# Mutating a nanobody against a CDI immunity protein

The target was a CDI immunity protein domain-containing protein.

Target sequence: MYIEKKLNFRQFIFDASRGLGCVVSEGLEYVLDNDIDDPNEFDNVTFIIGGHESSTLRPQKFVELMQVVSDSYIREYPRDKEFINQSMNMLKKRYQHFNCGE

Starting nanobody, numbered sequentially along the chain: QVQLVESGGGSVQAGGSLRLSCAASGSVSSILLSGWYRQAPGKQRELVAAIFSRGRANYADFVKGRFTISRDNAKNTVYLQMNSLKPEDTAVYYCKALIRLPYDSGNLYDYWGQGTQVTVSS

Predicted complex (target, then binder):
């Protein structure tokens, strides 16, 4: 069955670079710091996949995941390379200190 | 112990309106993400609308322009105002919330309501 909906990763990565999470009709949800009323409550990225189970990633692991997805996206849509790389650089900078708490 | 309690469901004619409410009871430190899902007989459950604690909302494509999600953080309550209802909106509507509990600041928990029936007749 053909589904006409498409994921807009370009928008998702741009929003993530500004700390904004995502809720997608396919059951993909994550919360980032700029969506939280009290930003001091942000310590881990929380995912809900498939509408059933939540899991958490440390922010740097989320950044690593988004880098993998970004690389795949750029391979398919090379014209967006500069935009995606800029968004990824901003995302990396946003969370660069979250994994320093050894 | 936290419970989500939905209310406001019922039967209306096509073109009518309903307002769903979902209140969290029990000890809650914060609610980071709230949402409404629906499931019609024989269909998969699907997202209707979601709202983050800071107030940014997201809607499924089928809902755009007809439903509005909002929240009252002081009451730990989320609302779904449903206007211009259609027979295809007939479903059980479930509330979902991502909740931080007191004394467990490192974890977030999913809670689901029991569901409330919405029936829209022609």
């Amino acid at each position: 069955m053909y589904i006409e909906k498409k994921l807009n990763f370009r928008q998702f990565i741009f929003d993530a670079s500004r700390g904004l999470g995502c809720v997608v009709s396919e059951g993909l949800e994550y919360v980032l710091d700029n969506d939280i009323d009290d930003p001091n409550e942000f310590d881990n990225v929380t995912f809900i996949i498939g509408g059933h189970e939540s899991s958490t990633l440390r922010p740097q692991k989320f950044v690593e995941l988004m880098q993998v997805v970004s690389d795949s996206y750029i391979r398919e849509y090379p014209r967006d390379k500069e935009f995606i790389n800029q968004s990824m650089n901003m995302l990396k900078k946003r969370y660069q200190h979250f994994n320093c708490g050894e | 112990q936290v419970q989500l309690v939905e209310s406001g469901g019922g039967s209306v004619q096509a073109g009518g309106s309903l307002r769903l409410s979902c209140a969290a009871s029990g000890s809650v430190s914060s609610i980071l993400l709230s949402g409404w899902y629906r499931q019609a007989p024989g269909k998969q459950r699907e997202l209707v609308a979601a709202i983050f604690s800071r107030g940014r909302a997201n809607y499924a494509d089928f809902v755009k322009g007809r439903f509005t999600i909002s929240r009252d953080n002081a009451k730990n309550t989320v609302y779904l105002q449903m206007n211009s209802l259609k027979p295809e909106d007939t479903a059980v509507y479930y509330c979902k919330a991502l909740i931080r509990l007191p004394y467990d600041s490192g974890n977030l928990y999913d809670y689901w309501g029991q569901g409330t029936q919405v029936t829209v007749s022609s």

All structures and binding effects described here were computed, and none was measured.

## Mutant 1: R56→Q

R56→Q was predicted to impair binding severely. In the starting design, this CDR2 arginine formed a salt bridge with target D35, hydrogen-bonded to the backbone of target G21 and rested against target L20. With glutamine, the nanobody could not be placed reliably on the target. Glutamine can donate hydrogen bonds but is shorter and uncharged, so the position probably needed arginine's reach, its charge or both.

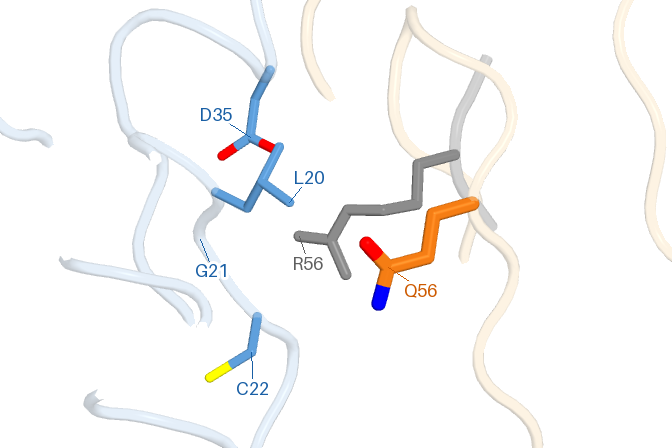
R56→Q, with the old side chain in gray, the new one in orange and target L20, G21, C22 and D35 in blue. Each close-up shows one of several predicted models, with close polar atoms joined by dashes; the discussion ignores those that don't recur across predictions.

## Mutant 2: S30→E + F52→Y + R54→Q + N58→P

Together, S30→E + F52→Y + R54→Q + N58→P were predicted to impair binding greatly relative to the starting design. In CDR1, S30 had hydrogen-bonded to target E41. In CDR2, F52 had lain against target G21, V23, V31 and D35, R54 had run along target N34 to D37, hydrogen-bonding to N34 and D35, and N58 had grazed target V23.

No dependable complex emerged, so the new contacts were unknown. A glutamate near target E41 could have been repelled, but its effect could not be separated from the others.

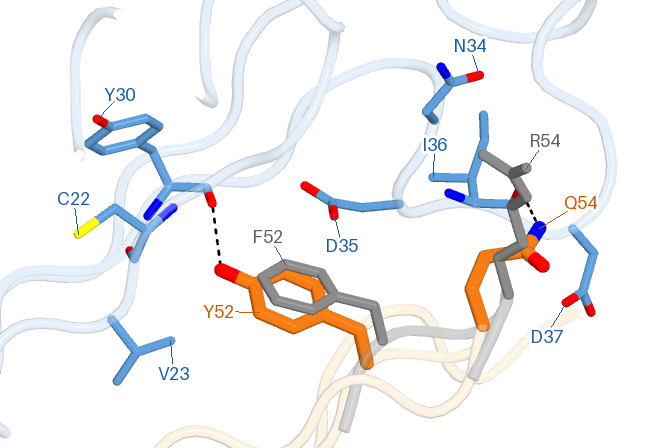
F52→Y and R54→Q, with target C22, V23, Y30 and N34 to D37.

## Mutant 3: F52→M + R54→D + N58→Y + L98→D

A large impairment of binding was predicted for F52→M + R54→D + N58→Y + L98→D, and no binding orientation could be trusted. CDR2 lost its aromatic ring at position 52 and acquired a carboxylate where R54 had met target D35 and D37. Another carboxylate replaced L98 of CDR3, which had leaned on target T46. Charge repulsion and the cost of burying an acid were plausible causes, though neither was isolated.

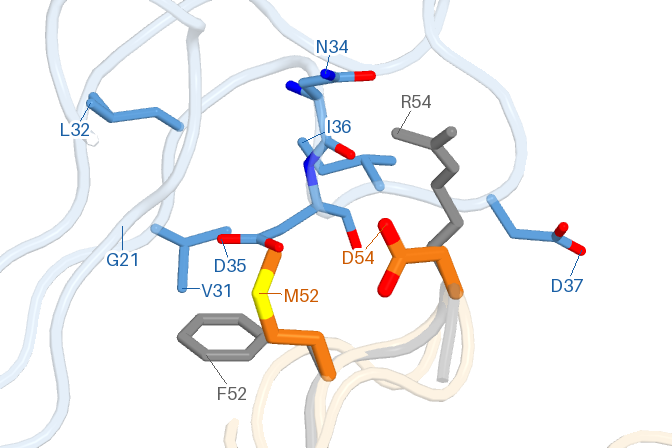
F52→M and R54→D laid onto the earlier design's pose, with target G21, V31, L32 and N34 to D37.

## Mutant 4: R56→E

The charge reversal R56→E was predicted to impair binding sharply. It put an acid where the CDR2 arginine had paired with target D35 and bonded to the backbone of target G21, and the modelled complex became unreliable. Repulsion may have contributed, but neutral glutamine had also fared very poorly, so losing arginine's interactions was the simpler explanation for both.

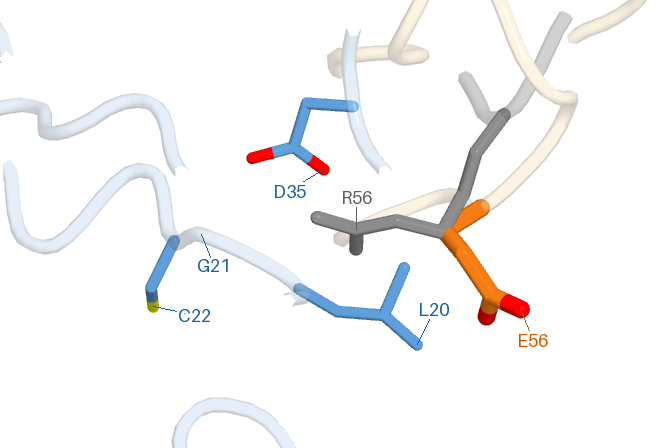
R56→E beside target L20, G21, C22 and D35.

## Mutant 5: F52→S + R56→Y + L98→I + R100→S

F52→S + R56→Y + L98→I + R100→S was predicted to impair binding heavily and gave no credible placement. CDR2 lost the ring over target V23 and V31 and the charge facing target D35. In CDR3, the side chain against target T46 changed shape, and the arginine that had bonded to the backbone of target E41 was cut short. Judging from the single mutants, losing R56 could have been enough. The starting sequence remained the best design so far.

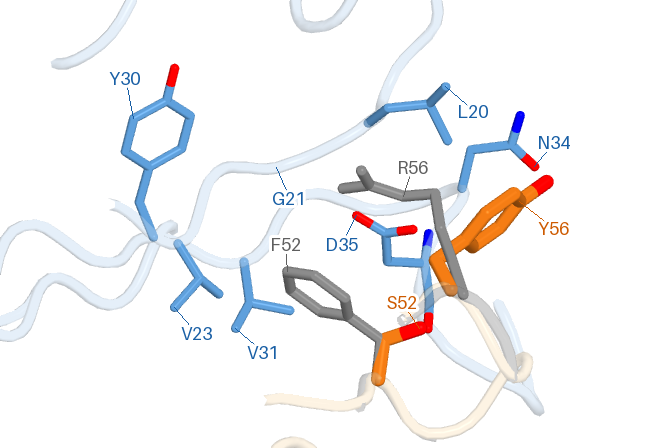
F52→S and R56→Y laid onto the earlier design's pose, with target residues including L20, G21, V23, V31 and D35.

## Mutant 6: L108→N

L108→N, in CDR3, was predicted to improve binding. Leucine had simply rested against target T46, whereas asparagine kept that contact and added a hydrogen bond. Threonine carries a hydroxyl as well as a methyl group, so an amide of about leucine's size probably matched it more fully. Elsewhere, binder F52 reached target C22, and the backbone of binder G106 bonded to target D43. The mutation was carried forward.

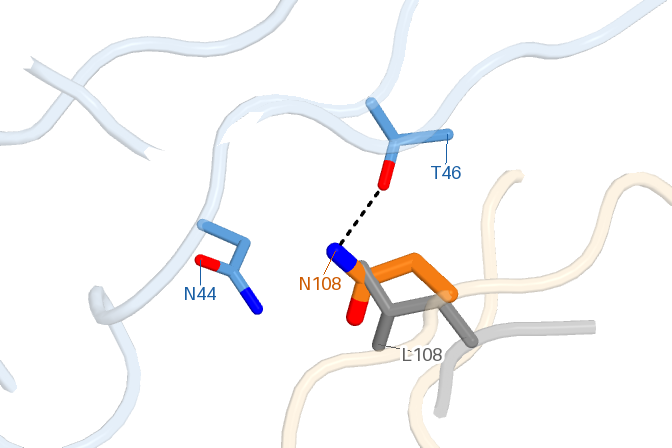
L108→N with target N44 and T46.

## Mutant 7: S30→Y + S53→Y + R54→K + R56→S

Against the design carrying N108, S30→Y + S53→Y + R54→K + R56→S was predicted to impair binding severely. Binder Y30 lay against target D37 instead of bonding to E41. In CDR2, Y53 bonded to target D37 but gave up serine's bonds to the target backbone, while K54 bonded to the backbone of target N34 and I36. Binder S56 made no lasting contact.

New contacts from binder L32 to target I36 and from binder D110 to target E53 and S54 did not compensate. The missing R56 was again a likely contributor.

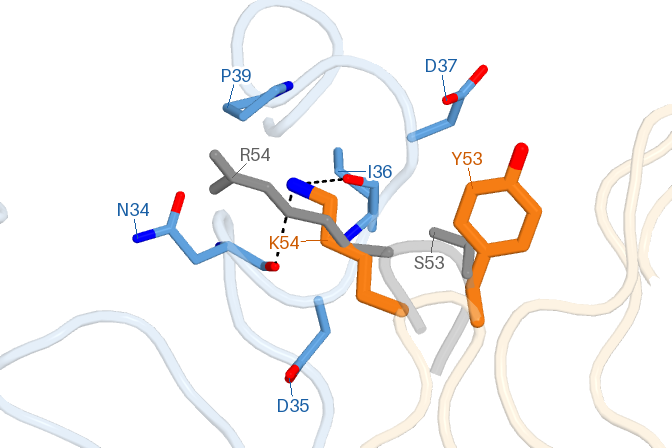
R54→K and S53→Y with target N34 to D37 and P39.

## Mutant 8: S53→M

On its own, S53→M was predicted to impair binding. The CDR2 serine had hydrogen-bonded to the backbone of target D35 and D37, while methionine, which has no hydroxyl, only leaned on D37. The bond from binder S30 to target E41 also disappeared, as did the backbone bond between binder R54 and target D35. In this setting, the larger side chain seemed to unsettle a polar network.

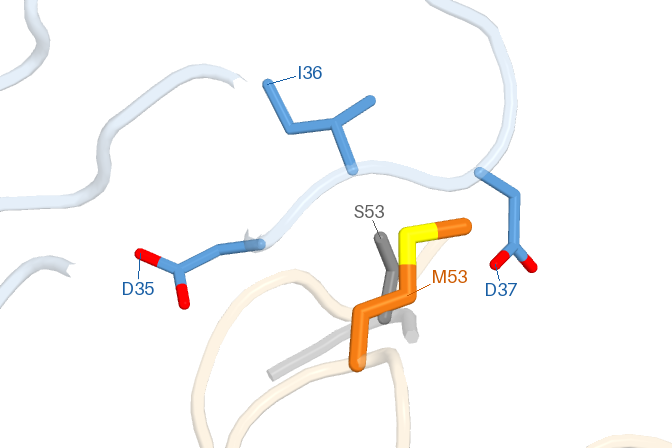
S53→M beside target D35, I36 and D37.

## Mutant 9: K96→Y

Binding was predicted to be impaired by K96→Y, at the base of CDR3. Lysine's salt bridge with target E29 gave way to a tyrosine hydrogen bond, with the ring against target E29 and I48. Binder L32, Y37 and D110 gained contacts with target I36, G51 and E53, respectively, but binder S30 and R54 lost the same bonds as in mutant 8. The added surface apparently did not repay the polar losses.

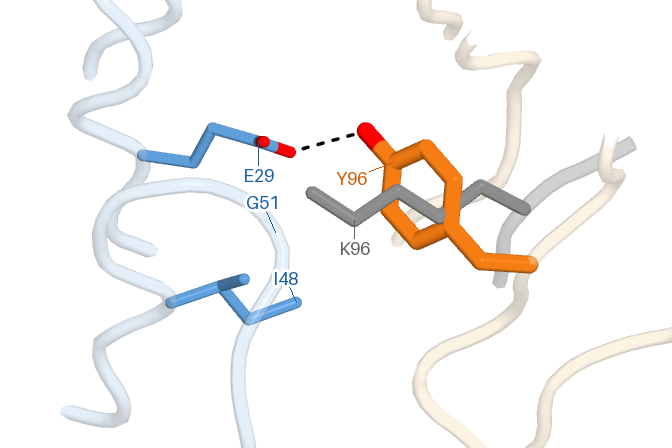
K96→Y with target E29, I48 and G51.

## Mutant 10: N107→Y

N107→Y was predicted to leave binding essentially unchanged. The CDR3 asparagine had only brushed target T56, and tyrosine settled against it more fully. That extra contact seemed to be worth little, as is common at the rim of an interface, and the mutant was not kept.

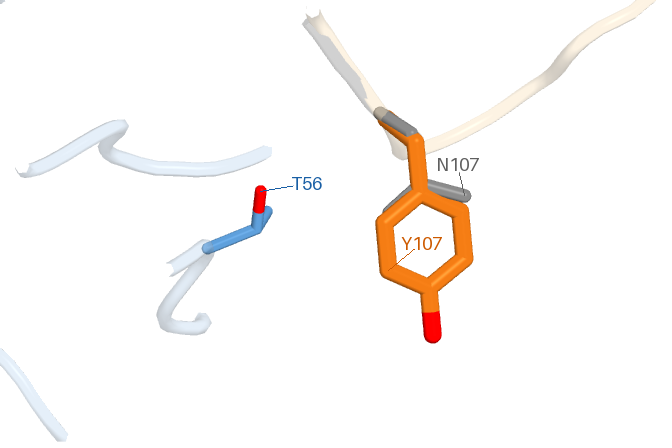
N107→Y beside target T56.

## Mutant 11: L32→M

The CDR1 mutation L32→M was predicted to impair binding. Leucine had made glancing contact with target V31, I36 and E41, and methionine sat more firmly on V31. Binder S53 gained a bond to target D37, but binder S30 and R100 lost theirs to target E41, and binder R54 lost its backbone bond to target D35. The longer side chain may have shifted the neighbouring loops.

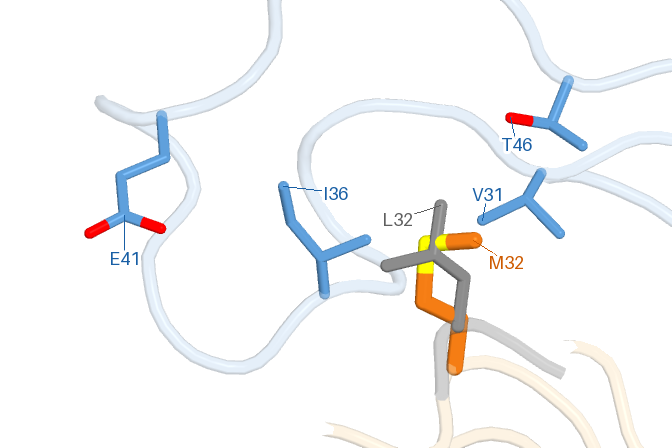
L32→M with target V31, I36, E41 and T46.

## Mutant 12: S29→R + S105→P + N107→Y + D110→L

The combination S29→R + S105→P + N107→Y + D110→L was predicted to improve binding. In CDR1, a faint contact with target E41 became a salt bridge from R29. In CDR3, D110 had touched target I48, and L110 spread across target I48, H52 and E53. Binder P105 and Y107 had no persistent partners, where their predecessors had skimmed target D43 and T56.

An arginine suits an acidic neighbour, and leucine is easier than aspartate to bury against isoleucine. These were plausible sources of the gain, although neither was tested alone. All four mutations joined N108 in the best design so far.

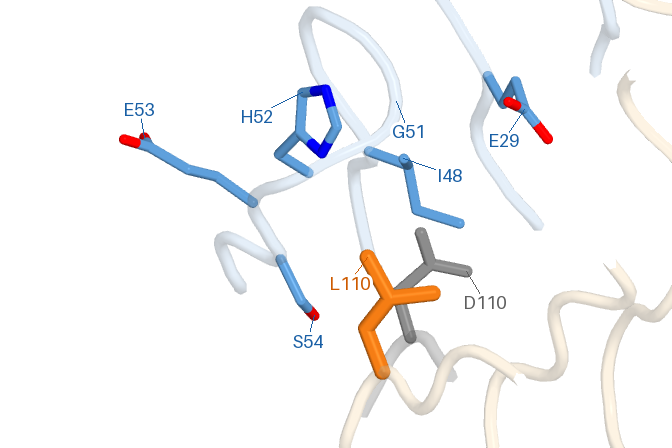
D110→L with target E29, I48 and G51 to S54.

## Mutant 13: F52→N + R56→N + L98→N + R100→Y

For F52→N + R56→N + L98→N + R100→Y, the prediction was greatly impaired binding, with no reliable arrangement of the two proteins. Small amides replaced binder F52, which had covered target V23, V31 and D35, and binder L98, which had covered target T46 and I48. The arginines at binder positions 56 and 100 had formed salt bridges with target D35 and D43. Hydrophobic surface and charge pairing were removed together, so the blame could not be apportioned.

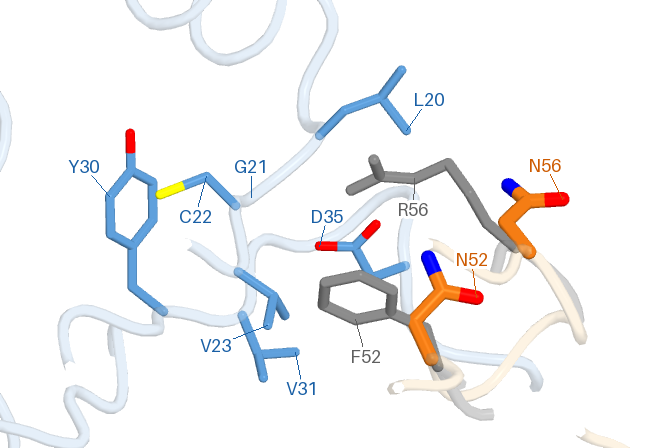
F52→N and R56→N laid onto the earlier design's pose, with target L20 to V23, Y30, V31 and D35.

## Mutant 14: L32→A

Shortening a CDR1 side chain with L32→A was predicted to improve binding. Leucine had by now been resting on target I36, whereas alanine only skirted target V31, D35 and I36. Binder S53 came against target I36, binder R54 bonded to that residue's backbone, and binder S30 switched its hydrogen bond from target E41 to D37. Binder F52 lost contact with target V31, and binder S53 lost a bond to the backbone of target D35.

Since methionine had been unfavorable here, a small residue probably gave the target's I36 loop room to settle against CDR2. A32 was carried forward.

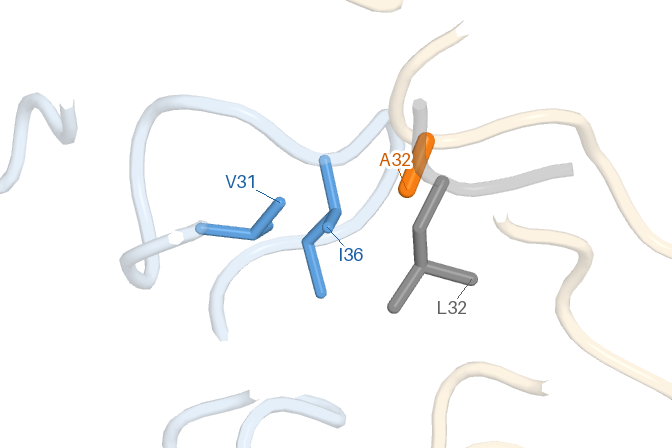
L32→A beside target V31 and I36.

## Mutant 15: N108→F

N108→F was predicted to impair binding. The CDR3 asparagine had both touched and hydrogen-bonded to target T46. Phenylalanine lay against target I36 instead, and its backbone bonded to target S54. Binder S53 and R100 lost their own contacts with target I36, and new hydrogen bonds from binder S53 and W112 did not make up the difference. Asparagine had now outperformed both leucine and phenylalanine, suggesting that its bond to target T46 mattered more than hydrophobic bulk.

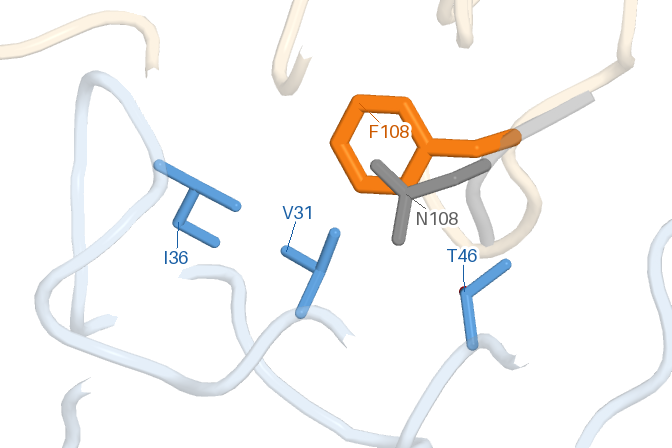
N108→F with target V31, I36 and T46.

## Mutant 16: L98→V

Impaired binding was predicted for L98→V in CDR3. Leucine had fitted against target T46 and I48, while valine, a carbon shorter, scarcely reached them or target V31. Binder R45 gained a bond to target H52, and binder S53 slipped off target I36. Hydrophobic character alone was apparently insufficient without the length to meet the target's strands.

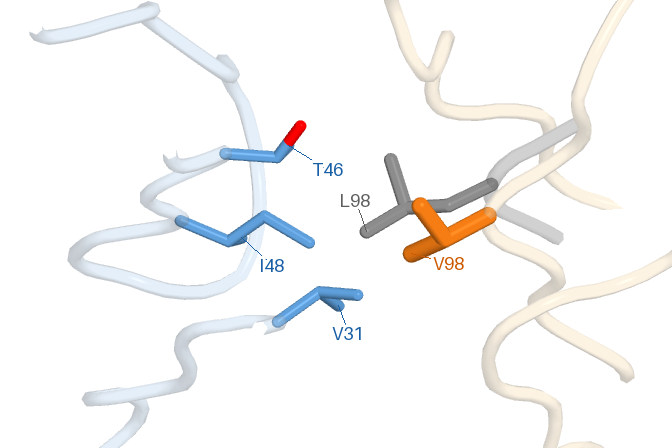
L98→V with target V31, T46 and I48.

## Mutant 17: S53→M + K96→Y

The pair S53→M + K96→Y was predicted to improve binding, and both mutations were kept. Binder S53 had touched target I36 and shared a backbone bond with target D35, and M53 lay across target I36 and D37. Binder Y96 exchanged the salt bridge with target E29 for a hydrogen bond and pressed against target E29 and I48. Binder R29 gained a salt bridge with target D37, and framework Y37 and R45 gained contacts with target E29 and G51. Binder R54 and R56 drew away from target P39 and L20.

Each mutation alone had been predicted to impair binding in an earlier design. By now, however, S53 was bonding through its backbone, so its hydroxyl may have become cheaper to lose. The comparison could not distinguish the effect of the changed background from cooperation between the two mutations.

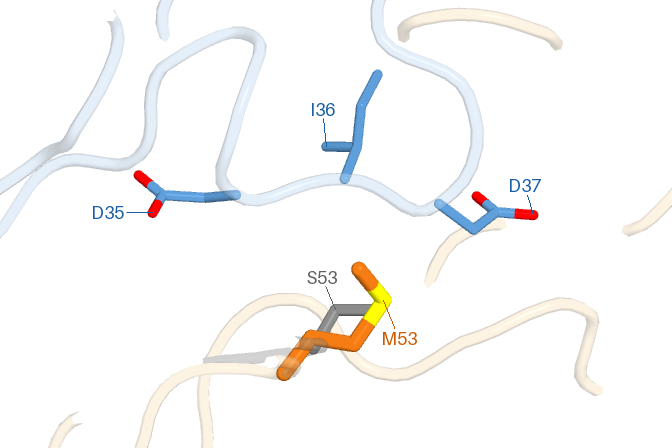
S53→M with target D35, I36 and D37.

## Mutant 18: Y107→K

Y107→K was predicted to make little difference to binding, and tyrosine was retained. The ring had rested on target T56, while lysine made only slight contact with target D43 and N44 and formed no salt bridge. With asparagine, tyrosine and lysine faring similarly, this CDR3 position appeared tolerant.

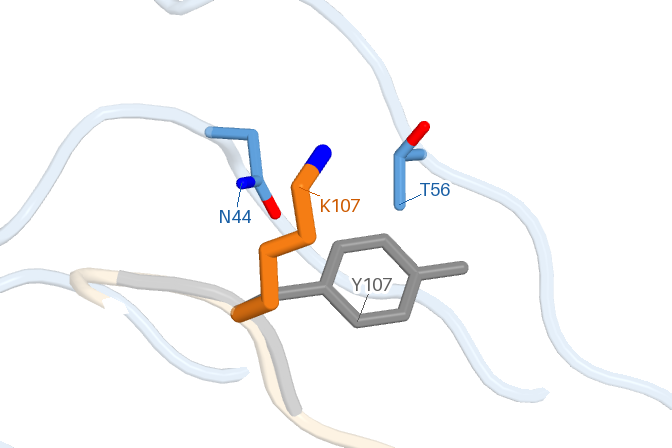
Y107→K with target N44 and T56.

## What this target wanted from a binder

Mutant 17 was the best design overall, predicted to bind far better than the starting nanobody. It carried S29→R + L32→A + S53→M + K96→Y + S105→P + N107→Y + L108→N + D110→L, and its interface was modelled with confidence.

Final sequence: QVQLVESGGGSVQAGGSLRLSCAASGSVRSIALSGWYRQAPGKQRELVAAIFMRGRANYADFVKGRFTISRDNAKNTVYLQMNSLKPEDTAVYYCYALIRLPYDPGYNYLYWGQGTQVTVSS

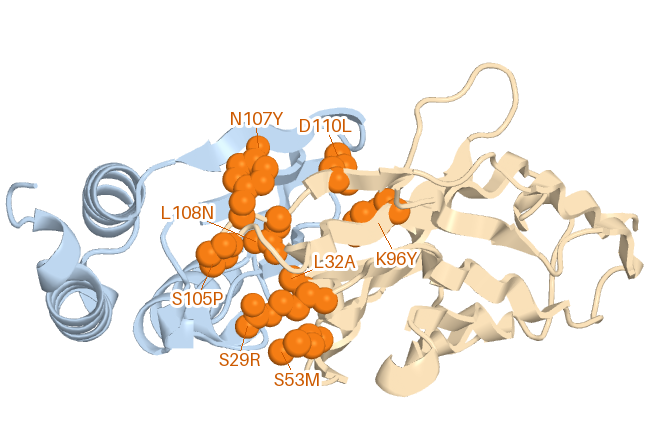
The whole final complex, with the target in pale blue, the binder in pale orange and side chains that differ from the start as orange spheres.

The predictions favored arginines facing the target's acidic stretch. Binder R56, paired with target D35, had the clearest support, since every mutant lacking it fared far worse. Binder R29 and R100 paired with target D37 and E41, and binder R54 bonded to the nearby target backbone.

Across the target's strands, the favored design placed hydrophobic side chains: binder L33 and F52 on target V23 and V31, and binder L98 and L110 around target I48. Of these, only L98 was tested alone. The predictions also favored asparagine at binder position 108 to bond with target T46, and a small residue at binder position 32. Binder M53 and Y96 helped only when introduced together into the later design, while position 107 accepted varied side chains.

The changes to avoid were replacing binder R56, shortening L98, putting bulk at position 32 and making position 108 hydrophobic. Adding acids opposite the target's acidic stretch or replacing binder F52 or R54 also looked unfavorable, although that evidence came from mutants with other possible explanations.